The target is a YwqK family antitoxin from a Flavobacteriaceae toxin-antitoxin system, possibly just one domain of it: MKIKYFSISILLLILLNSCKDERIIISEKWDNGITKEEKKWINKELDSYIELTYYENGQIGLEKHYNDGKLNVFKSYYETGEISALVMYHNEVSIFGAEYYKNGQIMGSVPTNLNGKINGTITYFYENGNLRGKQKYLNNKPVGNSKEYDLNGKLISE

The starting design is a minibinder of 71 residues: MKKKLKSKNIWLRYIIVFFILIALAASGKLSNDDYFKFAKKLRDNIDNEDITDEELDEFLEEVEEEVKKKK

Structure prediction before any mutation:
């Protein structure tokens, strides 16, 4: 008799406490109990999901976005929460890659072709957004001289 | 010419090495834990602006050894 009433109360507490987002699967935790890795389904039928990895301080450190089971976005963060890198993919081949300073300015970009090889001009910048240097590539091979500039835009290395 | 490409272009090398780390992590050849470890080490060196070519070469060797272990 008391057991039946306790079972009902426990079941109600379980129902109240079991209101989880079933789209989220926690696959790993830090020793302190904070989530380390999780997978969040966007659409299971389309094999569309996000993998999240966290720093020990609870900040998101890495996002991997998948569509049709294929990676289409890679995004990483500094431990302080600012974006540090963004790479976009088409059919598992990178089509855009950028790296960032903590202040949000682009640090550098890496152009790639549809074969995933560096192809085009790698361009990199100072924290204030001024051009720092550039180097042309053709299929992972540097072409011509690299160029570097000072903060005033003066060429200081060819 | 080689001298300018290698020794004078430490920032170019930083950009490429970080892109390589991303590619290794994206392909699964480097675990997410190892990505965080190596990315933090690399970014800390950029923040200090004191990494040498030799230190960056040593960093790349560490990454390569970890990739060979594959987890």

The site lies mostly on the target's β-strands, and the binder covers it with two helices. Helix 1 runs from the target's Tyr124 and Ile122, past Met107 and Glu99, to Phe74. Helix 2 lies over the target's Thr53, Tyr55, Gly61 and Leu62 and extends toward Tyr78. Every structure and binding effect described here is computed, and none is measured.

Round 1 makes three substitutions in helix 1, Asn9Arg/Ile15Met/Phe19Val. Asn9 hydrogen-bonds to the target's Ser146, and Ile15 rests on its Glu99, Met107 and Tyr124. Phe19 covers target Val110 and Thr112 and makes a backbone hydrogen bond to Glu99. It would seem that the trio leaves predicted affinity lower than in the starting design, so it is dropped.

Met15 additionally reaches target Gly108 and Ile122, but Arg9 only grazes the surface and Val19 keeps just Val110. The lost hydrogen bonds may outweigh the extra packing, though this round cannot single out a cause.

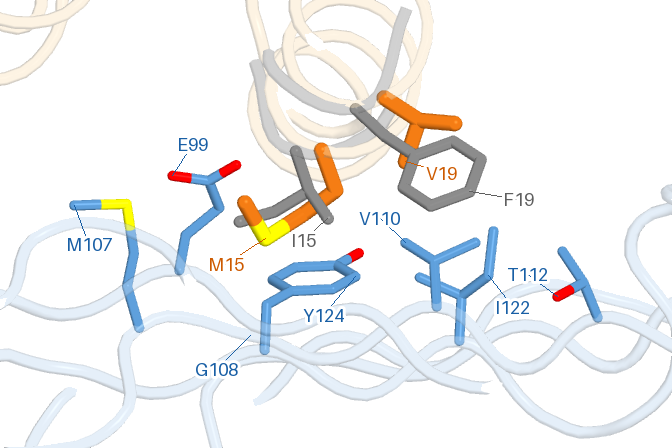
Ile15Met and Phe19Val, with old side chains in gray, new ones in orange, and target residues including Glu99, Met107 and Val110 in blue. In every panel, a dashed line is a polar contact in that particular model; a bond that most other predictions lack is treated as absent in the text.

Round 2 tries Lys4Asn/Phe36Trp/Lys40Arg. Lys4 has no lasting contact with the target, Phe36 sits against target Thr53, Tyr55, Gly61 and Leu62, and Lys40 brushes target Glu79. If we introduce these substitutions, what we see is looser predicted binding, and the starting design stays.

Trp36 adds target Trp30 and Tyr54 to the old contacts, Arg40 forms a salt bridge with Glu79, and Asn4 stays clear. These gains do not explain the decline, although the larger indole ring may be an awkward fit.

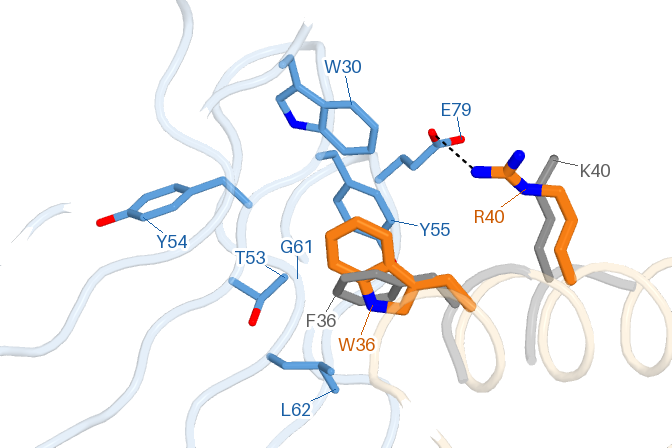
Phe36Trp and Lys40Arg beside target Trp30, Tyr55, Leu62 and Glu79.

Round 3 brings Ile46Val, shortening a helix 2 residue that has no steady partner on the target. Binding-wise, the variant is predicted to be about unchanged, and it is not kept. Valine finds no partner either, so the missing carbon probably matters little to the interface.

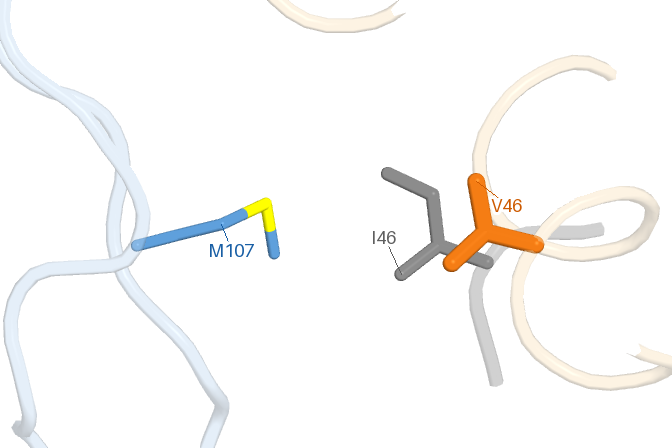
Ile46Val, with target Met107.

Round 4 is Asn32Leu. In helix 2, Asn32 hydrogen-bonds to the target's Thr53 and Lys64 and leans on its Leu62. After this substitution, the binder is expected to bind much as before, so asparagine stays.

Leucine cannot make those side-chain hydrogen bonds, but it fits against Thr53 and Leu62, and the backbone of binder Ala26 picks up a hydrogen bond to Lys64. The gains and losses plausibly cancel.

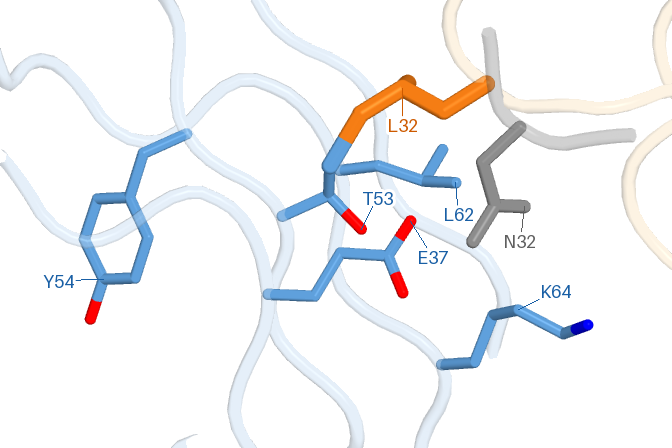
Asn32Leu among target Thr53, Leu62 and Lys64.

Round 5, Phe36Tyr, adds a hydroxyl to the ring lying on target Thr53, Tyr55, Gly61 and Leu62. The variant is predicted to leave this binder far less able to bind the target, and it is discarded.

It has no reliable modelled position on the target, so there are no new contacts to read. One possibility is that the patch has neither room nor a hydrogen-bond partner for the hydroxyl, which is costly to strip of water.

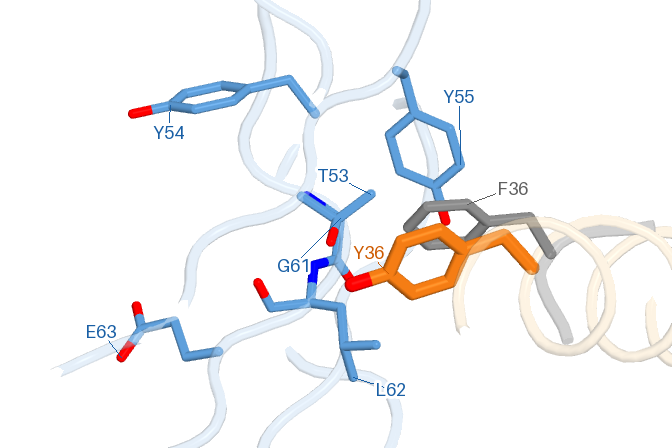
Phe36Tyr laid onto the earlier design's pose, near target Thr53, Tyr55, Gly61 and Leu62.

Round 6 moves next door with Tyr35Gly. Tyr35 lies against the target's Phe74 and Ser76 and hydrogen-bonds to that serine. The computed binding verdict on Tyr35Gly: greatly worsened, so tyrosine stays.

Again the binder cannot be placed with confidence. Glycine removes both the ring and its hydroxyl, and its flexibility tends to destabilize helices, so the cost could come from the interface, the fold or both.

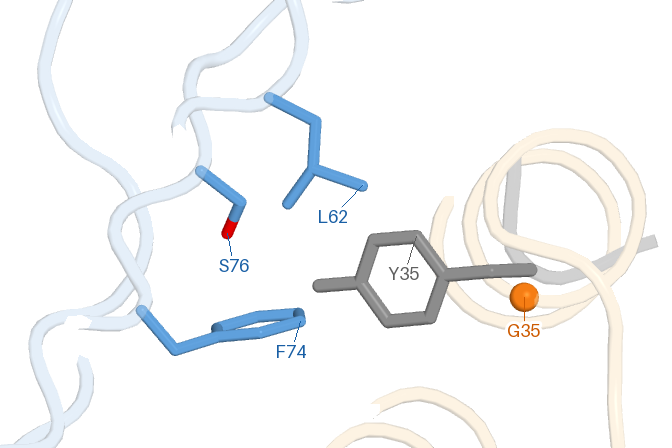
Tyr35Gly overlaid on the earlier design's pose, with target Leu62, Phe74 and Ser76.

Round 7 makes Lys4Arg near the start of helix 1, where the lysine has no regular contact with the target. It would seem that Lys4Arg leaves predicted affinity about where it was, and it is not carried forward. Arginine keeps the positive charge and also stays off the target, which probably accounts for the result.

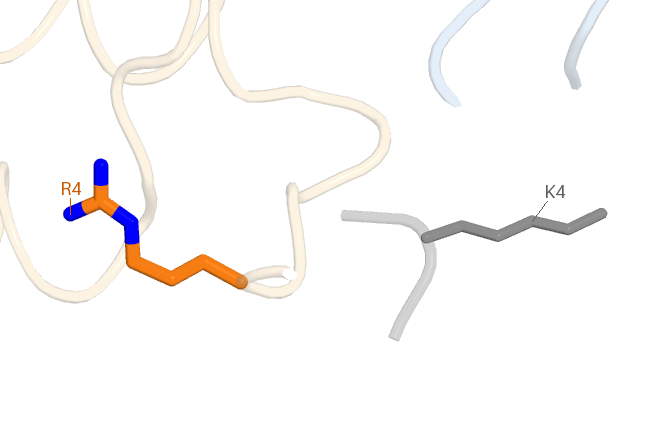
Lys4Arg, with the old binder laid onto the new pose and no target residue near enough to draw.

Round 8 tests Phe36Ser, replacing the ring that covers target Thr53, Tyr55, Gly61 and Leu62. If we introduce serine here, what we see is much looser modelled binding, and the variant is set aside.

No dependable bound arrangement emerges. Serine is small and polar and would presumably leave the patch uncovered. Together with the tyrosine result, this suggests that position 36 needs a nonpolar side chain of suitable size.

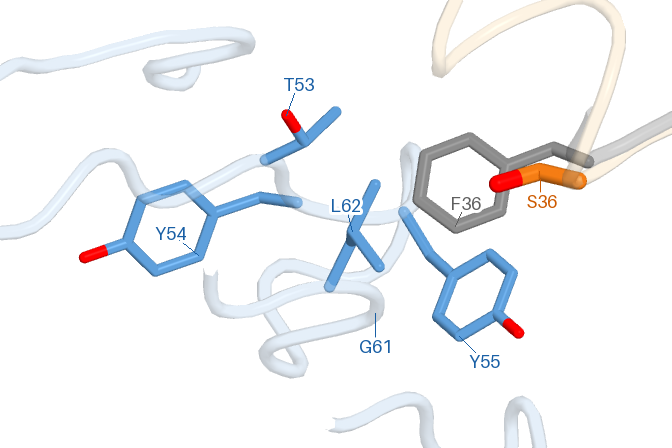
Phe36Ser placed on the earlier design's pose, beside target Thr53, Tyr55, Gly61 and Leu62.

Round 9 combines Phe19Leu/Phe36Leu/Phe38Tyr. Phe19 meets target Glu99, Val110 and Thr112, Phe36 occupies the patch around target Tyr55, and Phe38 has no stable contact across the interface. Binding-wise, this variant is predicted to be impaired, and the starting design remains the best design so far.

The binder settles in a different position. Leu19 now touches target Met88, while Leu36 meets target His90 and Asn91, with a backbone hydrogen bond to the histidine. Tyr38 stays off the target. Altering both helices at once may undermine the original fit, but no one substitution can be blamed.

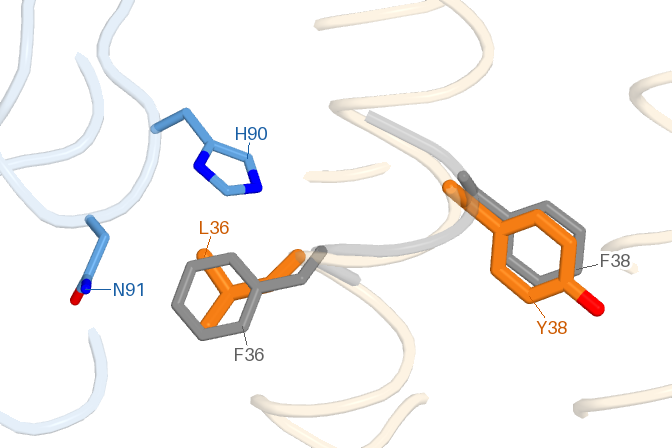
Phe36Leu and Phe38Tyr, with the old binder laid onto the new pose, and target His90 and Asn91.

Round 10 is Phe18Leu, at a helix 1 position whose ring rests on the target's Glu99. After Phe18Leu, the binder is expected to bind tighter, and this becomes the best design so far.

Leu18 touches the same glutamate, so the contacts alone do not explain the gain. Leucine favors helices more than phenylalanine does, and it may sit more comfortably beside a carboxylate than an electron-rich ring face would.

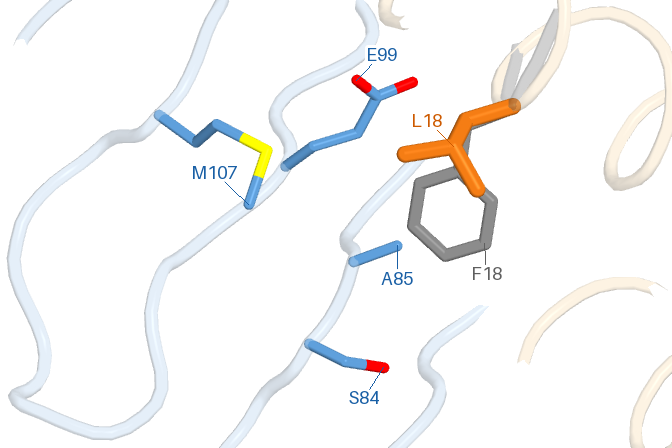
Phe18Leu near target Ser84, Ala85, Glu99 and Met107.

Round 11 applies Phe36Leu alone to the design now carrying Leu18. Phe36 still contacts target Thr53, Tyr55, Gly61 and Leu62. The variant is predicted to leave the binder about as able to bind as before, and it is not adopted in this round.

Leu36 loses Leu62 but holds the rest of the patch. Elsewhere, binder Phe19, Asn32 and Asp33 gain packing against target Ile118, Thr53 and Lys36, respectively. Position 36 apparently does not need an aromatic ring, provided a moderately large hydrophobic group takes its place.

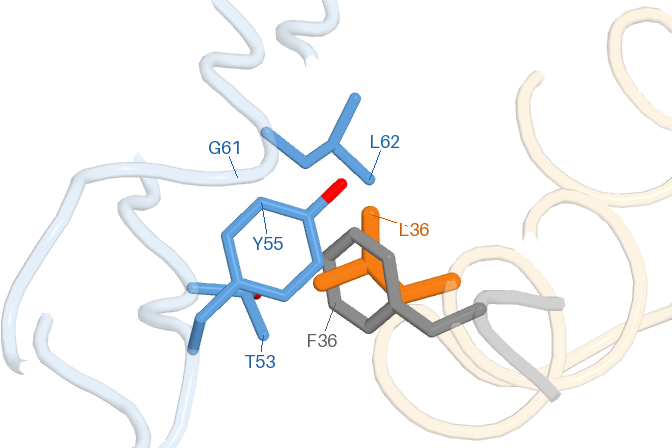
Phe36Leu against target Thr53, Tyr55, Gly61 and Leu62.

Round 12 tries Arg43Met in helix 2, where the arginine lies along the target's Tyr78. The computed binding verdict on Arg43Met: worsened, so arginine stays.

Methionine keeps Tyr78 and adds target Ser84, and binder Ile46 now reaches target Met107. More packing is evidently not enough. With hydroxyl groups and acidic residues nearby, this part of the target may prefer a positive side chain that can donate hydrogen bonds.

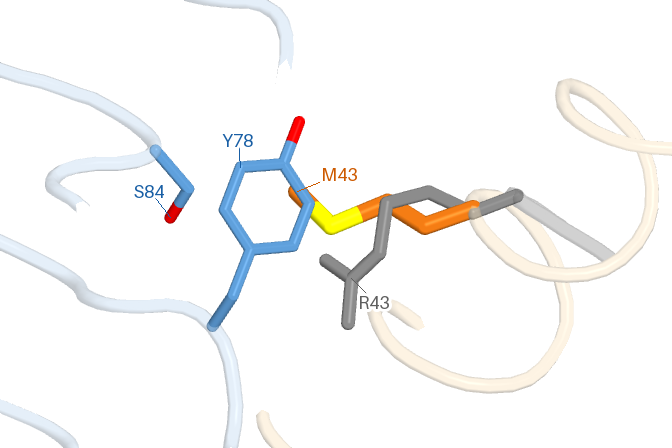
Arg43Met beside target Tyr78 and Ser84.

Round 13 combines Trp11Phe/Ile16Leu/Phe36Leu. In the best design so far, Trp11 touches target Tyr101, Met107, Tyr124 and Arg132, Ile16 touches target Ile122, and Phe36 covers its usual patch. It would seem that the combination leaves predicted affinity higher. All three substitutions join Leu18 in the new best design so far.

Phe11 gives up Tyr101 but keeps the other partners, Leu16 stays on Ile122, and Leu36 sits on target Thr53, Tyr55 and Gly61. Binder Asn32, Asp33 and Tyr35 gain packing with target Thr53, Lys36 and Leu62, respectively, while binder Ile15 loses Tyr124. Since Phe36Leu alone is about neutral, the helix 1 changes probably contribute, perhaps by letting the helices settle better. Their separate shares are unknown.

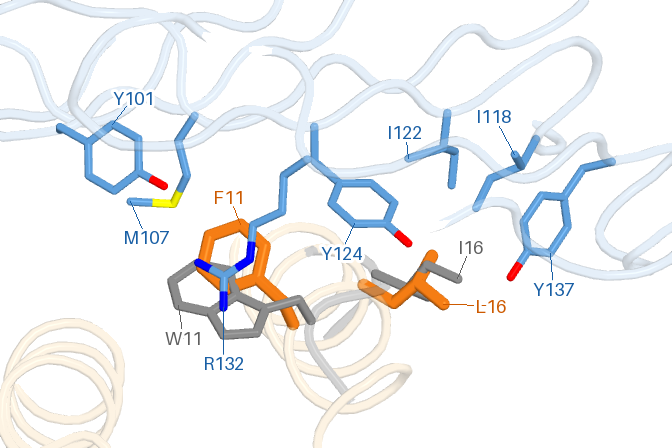
Trp11Phe and Ile16Leu among target Tyr101, Met107, Ile122, Tyr124 and Arg132.

Round 14 takes Asn9Arg on its own, replacing the asparagine that hydrogen-bonds to target Ser146. If we introduce Asn9Arg, what we see is essentially steady predicted binding, and Asn9 is retained. Arginine keeps the hydrogen bond and also lies against the serine, so either polar side chain seems able to serve this target loop.

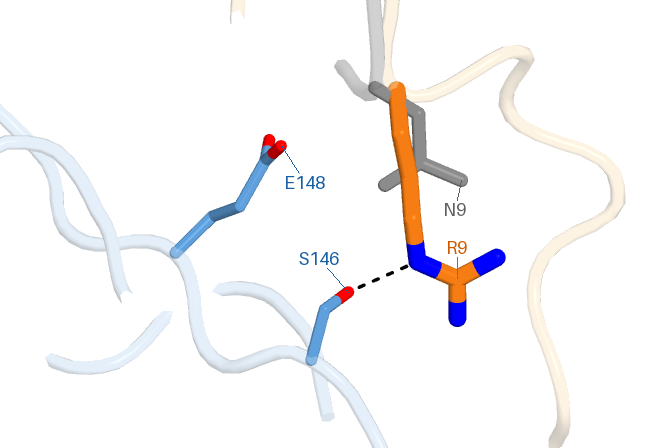
Asn9Arg near target Ser146 and Glu148.

Round 15 makes Ile15His/Lys40Asn/Arg43Leu. Ile15 rests on target Met107, and Lys40 lies against target Glu79 in a salt bridge. Arg43 touches target Tyr78 and hydrogen-bonds to Ser84. Binding-wise, the variant is predicted to be severely impaired, and it is dropped.

The binder docks differently, with His15 on target Leu86 and Phe96 and Asn40 on target Leu114. Leu43 meets target Ile95 and Leu114 and makes a backbone hydrogen bond to Asn119. Removing two positive charges while making a hydrophobic position polar may erase what favored the earlier placement, though the effects cannot be separated.

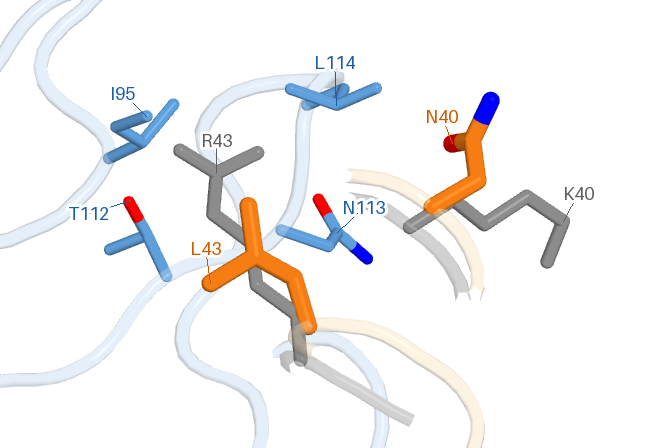
Arg43Leu and Lys40Asn, with the old binder laid onto the new pose, near target Ile95 and Leu114.

Round 16 tests Ile22Thr/Arg43Lys/Asn45Ala. Ile22 sits on target Phe74 and Val87, Arg43 engages target Tyr78 and Ser84, and Asn45 has no consistent partner. After these substitutions, the binder is expected to bind about as before, and none is kept.

Thr22 holds the same neighbors, and Ala45 stays clear. Lys43 hydrogen-bonds to target Tyr78, Ser84 and the Tyr100 backbone, touches Met107 and forms a salt bridge with Glu99. Meanwhile, binder Tyr14 loses Met107, and binder Phe19 loses its backbone hydrogen bond to Glu99. These changes may balance, and the result fits a preference for positive charge at position 43.

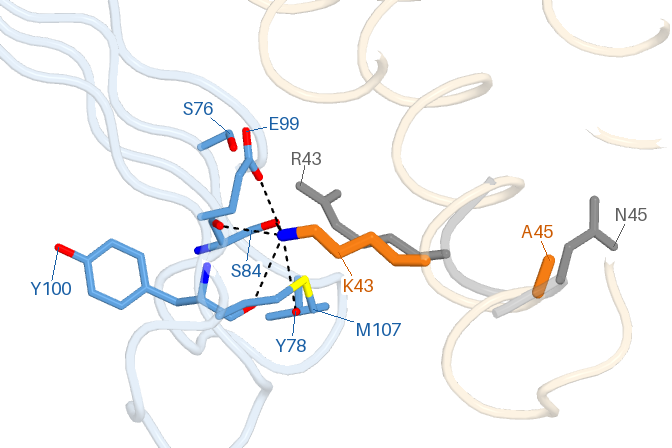
Arg43Lys and Asn45Ala, with target Tyr78, Ser84, Glu99, Tyr100 and Met107.

Round 17 isolates Phe19Val. Phe19 covers target Val110 and Thr112 and has its backbone hydrogen bond to Glu99. The variant is predicted to leave this binder roughly as able to bind the target, so phenylalanine stays.

Valine keeps only Val110, and binder Leu16 slips off target Ile122, but binder Arg43 gains a salt bridge with Glu99 that may compensate. Both Phe19Val and Asn9Arg are thus tolerated singly. That does not pin round 1 on Ile15Met, because the background differs and substitutions can interact.

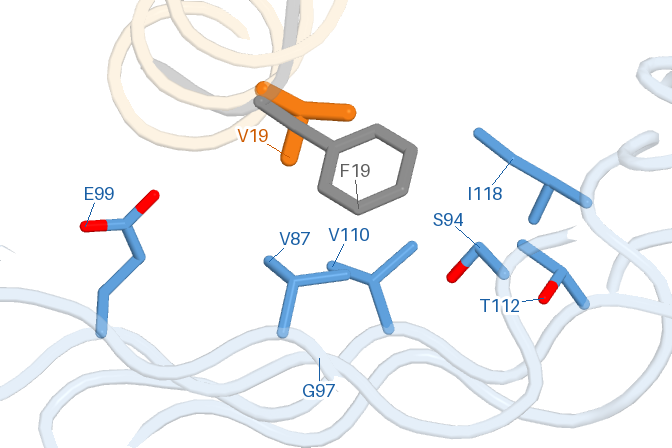
Phe19Val among target Glu99, Val110, Thr112 and Ile118.

Round 18 is Leu12Phe, enlarging a helix 1 residue that nestles against target Ile122, Tyr124 and Gln135. The computed binding verdict on Leu12Phe: about steady, and leucine is retained.

The ring keeps those partners and adds target Tyr137, but binder Leu16 loses Ile122. Binder Phe19 shifts onto target Gly97, Ala98 and Glu99, giving up Thr112 and its backbone hydrogen bond. The extra bulk appears to redistribute the packing without improving it.

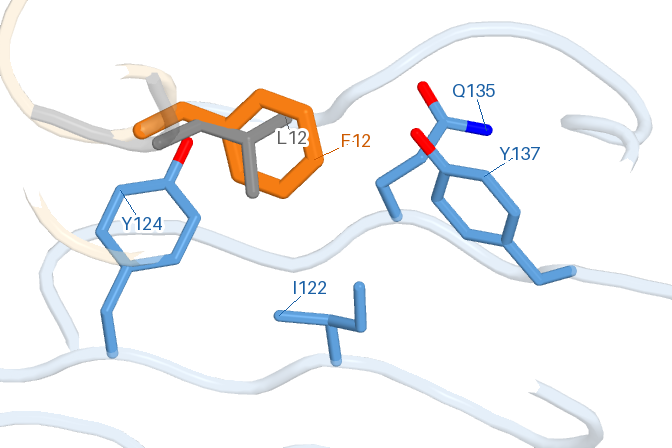
Leu12Phe against target Ile122, Tyr124, Gln135 and Tyr137.

The best design overall comes from round 13 and carries Trp11Phe/Ile16Leu/Phe18Leu/Phe36Leu: MKKKLKSKNIFLRYILVLFILIALAASGKLSNDDYLKFAKKLRDNIDNEDITDEELDEFLEEVEEEVKKKK

It is predicted to bind far better than the starting design, and its interface is modelled with confidence.

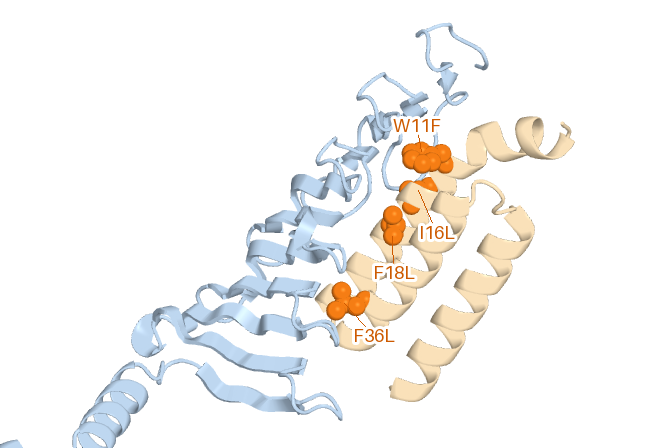
The whole final complex, with the target in pale blue, the binder in pale orange and the side chains that differ from the start as orange spheres.

On helix 1, the predictions favor a hydrophobic face. Binder Phe11, Leu12, Tyr14, Ile15 and Leu16 cover the region around target Met107, Ile122 and Tyr124, while Phe19 and Ile22 extend that face to target Val110 and Phe74. Bigger is not reliably better here: leucine is preferred to phenylalanine at 18, valine is tolerated at 19, and phenylalanine brings no clear gain at 12. Phe11 and Leu16 are supported only as part of a combination.

On helix 2, the predictions favor keeping Tyr35 against target Phe74 and Ser76, with leucine or phenylalanine at 36 over target Thr53, Tyr55 and Gly61. Position 32 accepts asparagine or leucine. Position 43 appears to want a positive hydrogen-bond donor near target Tyr78 and Ser84. Binder Asp33 and Lys40 supply salt bridges to target Lys36 and Glu79, though neither is tested alone. Conservative changes at positions 4 and 46, which lack steady contacts, make little difference.

The clearest things to avoid, by these predictions, are tyrosine or serine at binder position 36, glycine at 35 and methionine at 43, along with making position 15 polar while removing the charges at 40 and 43.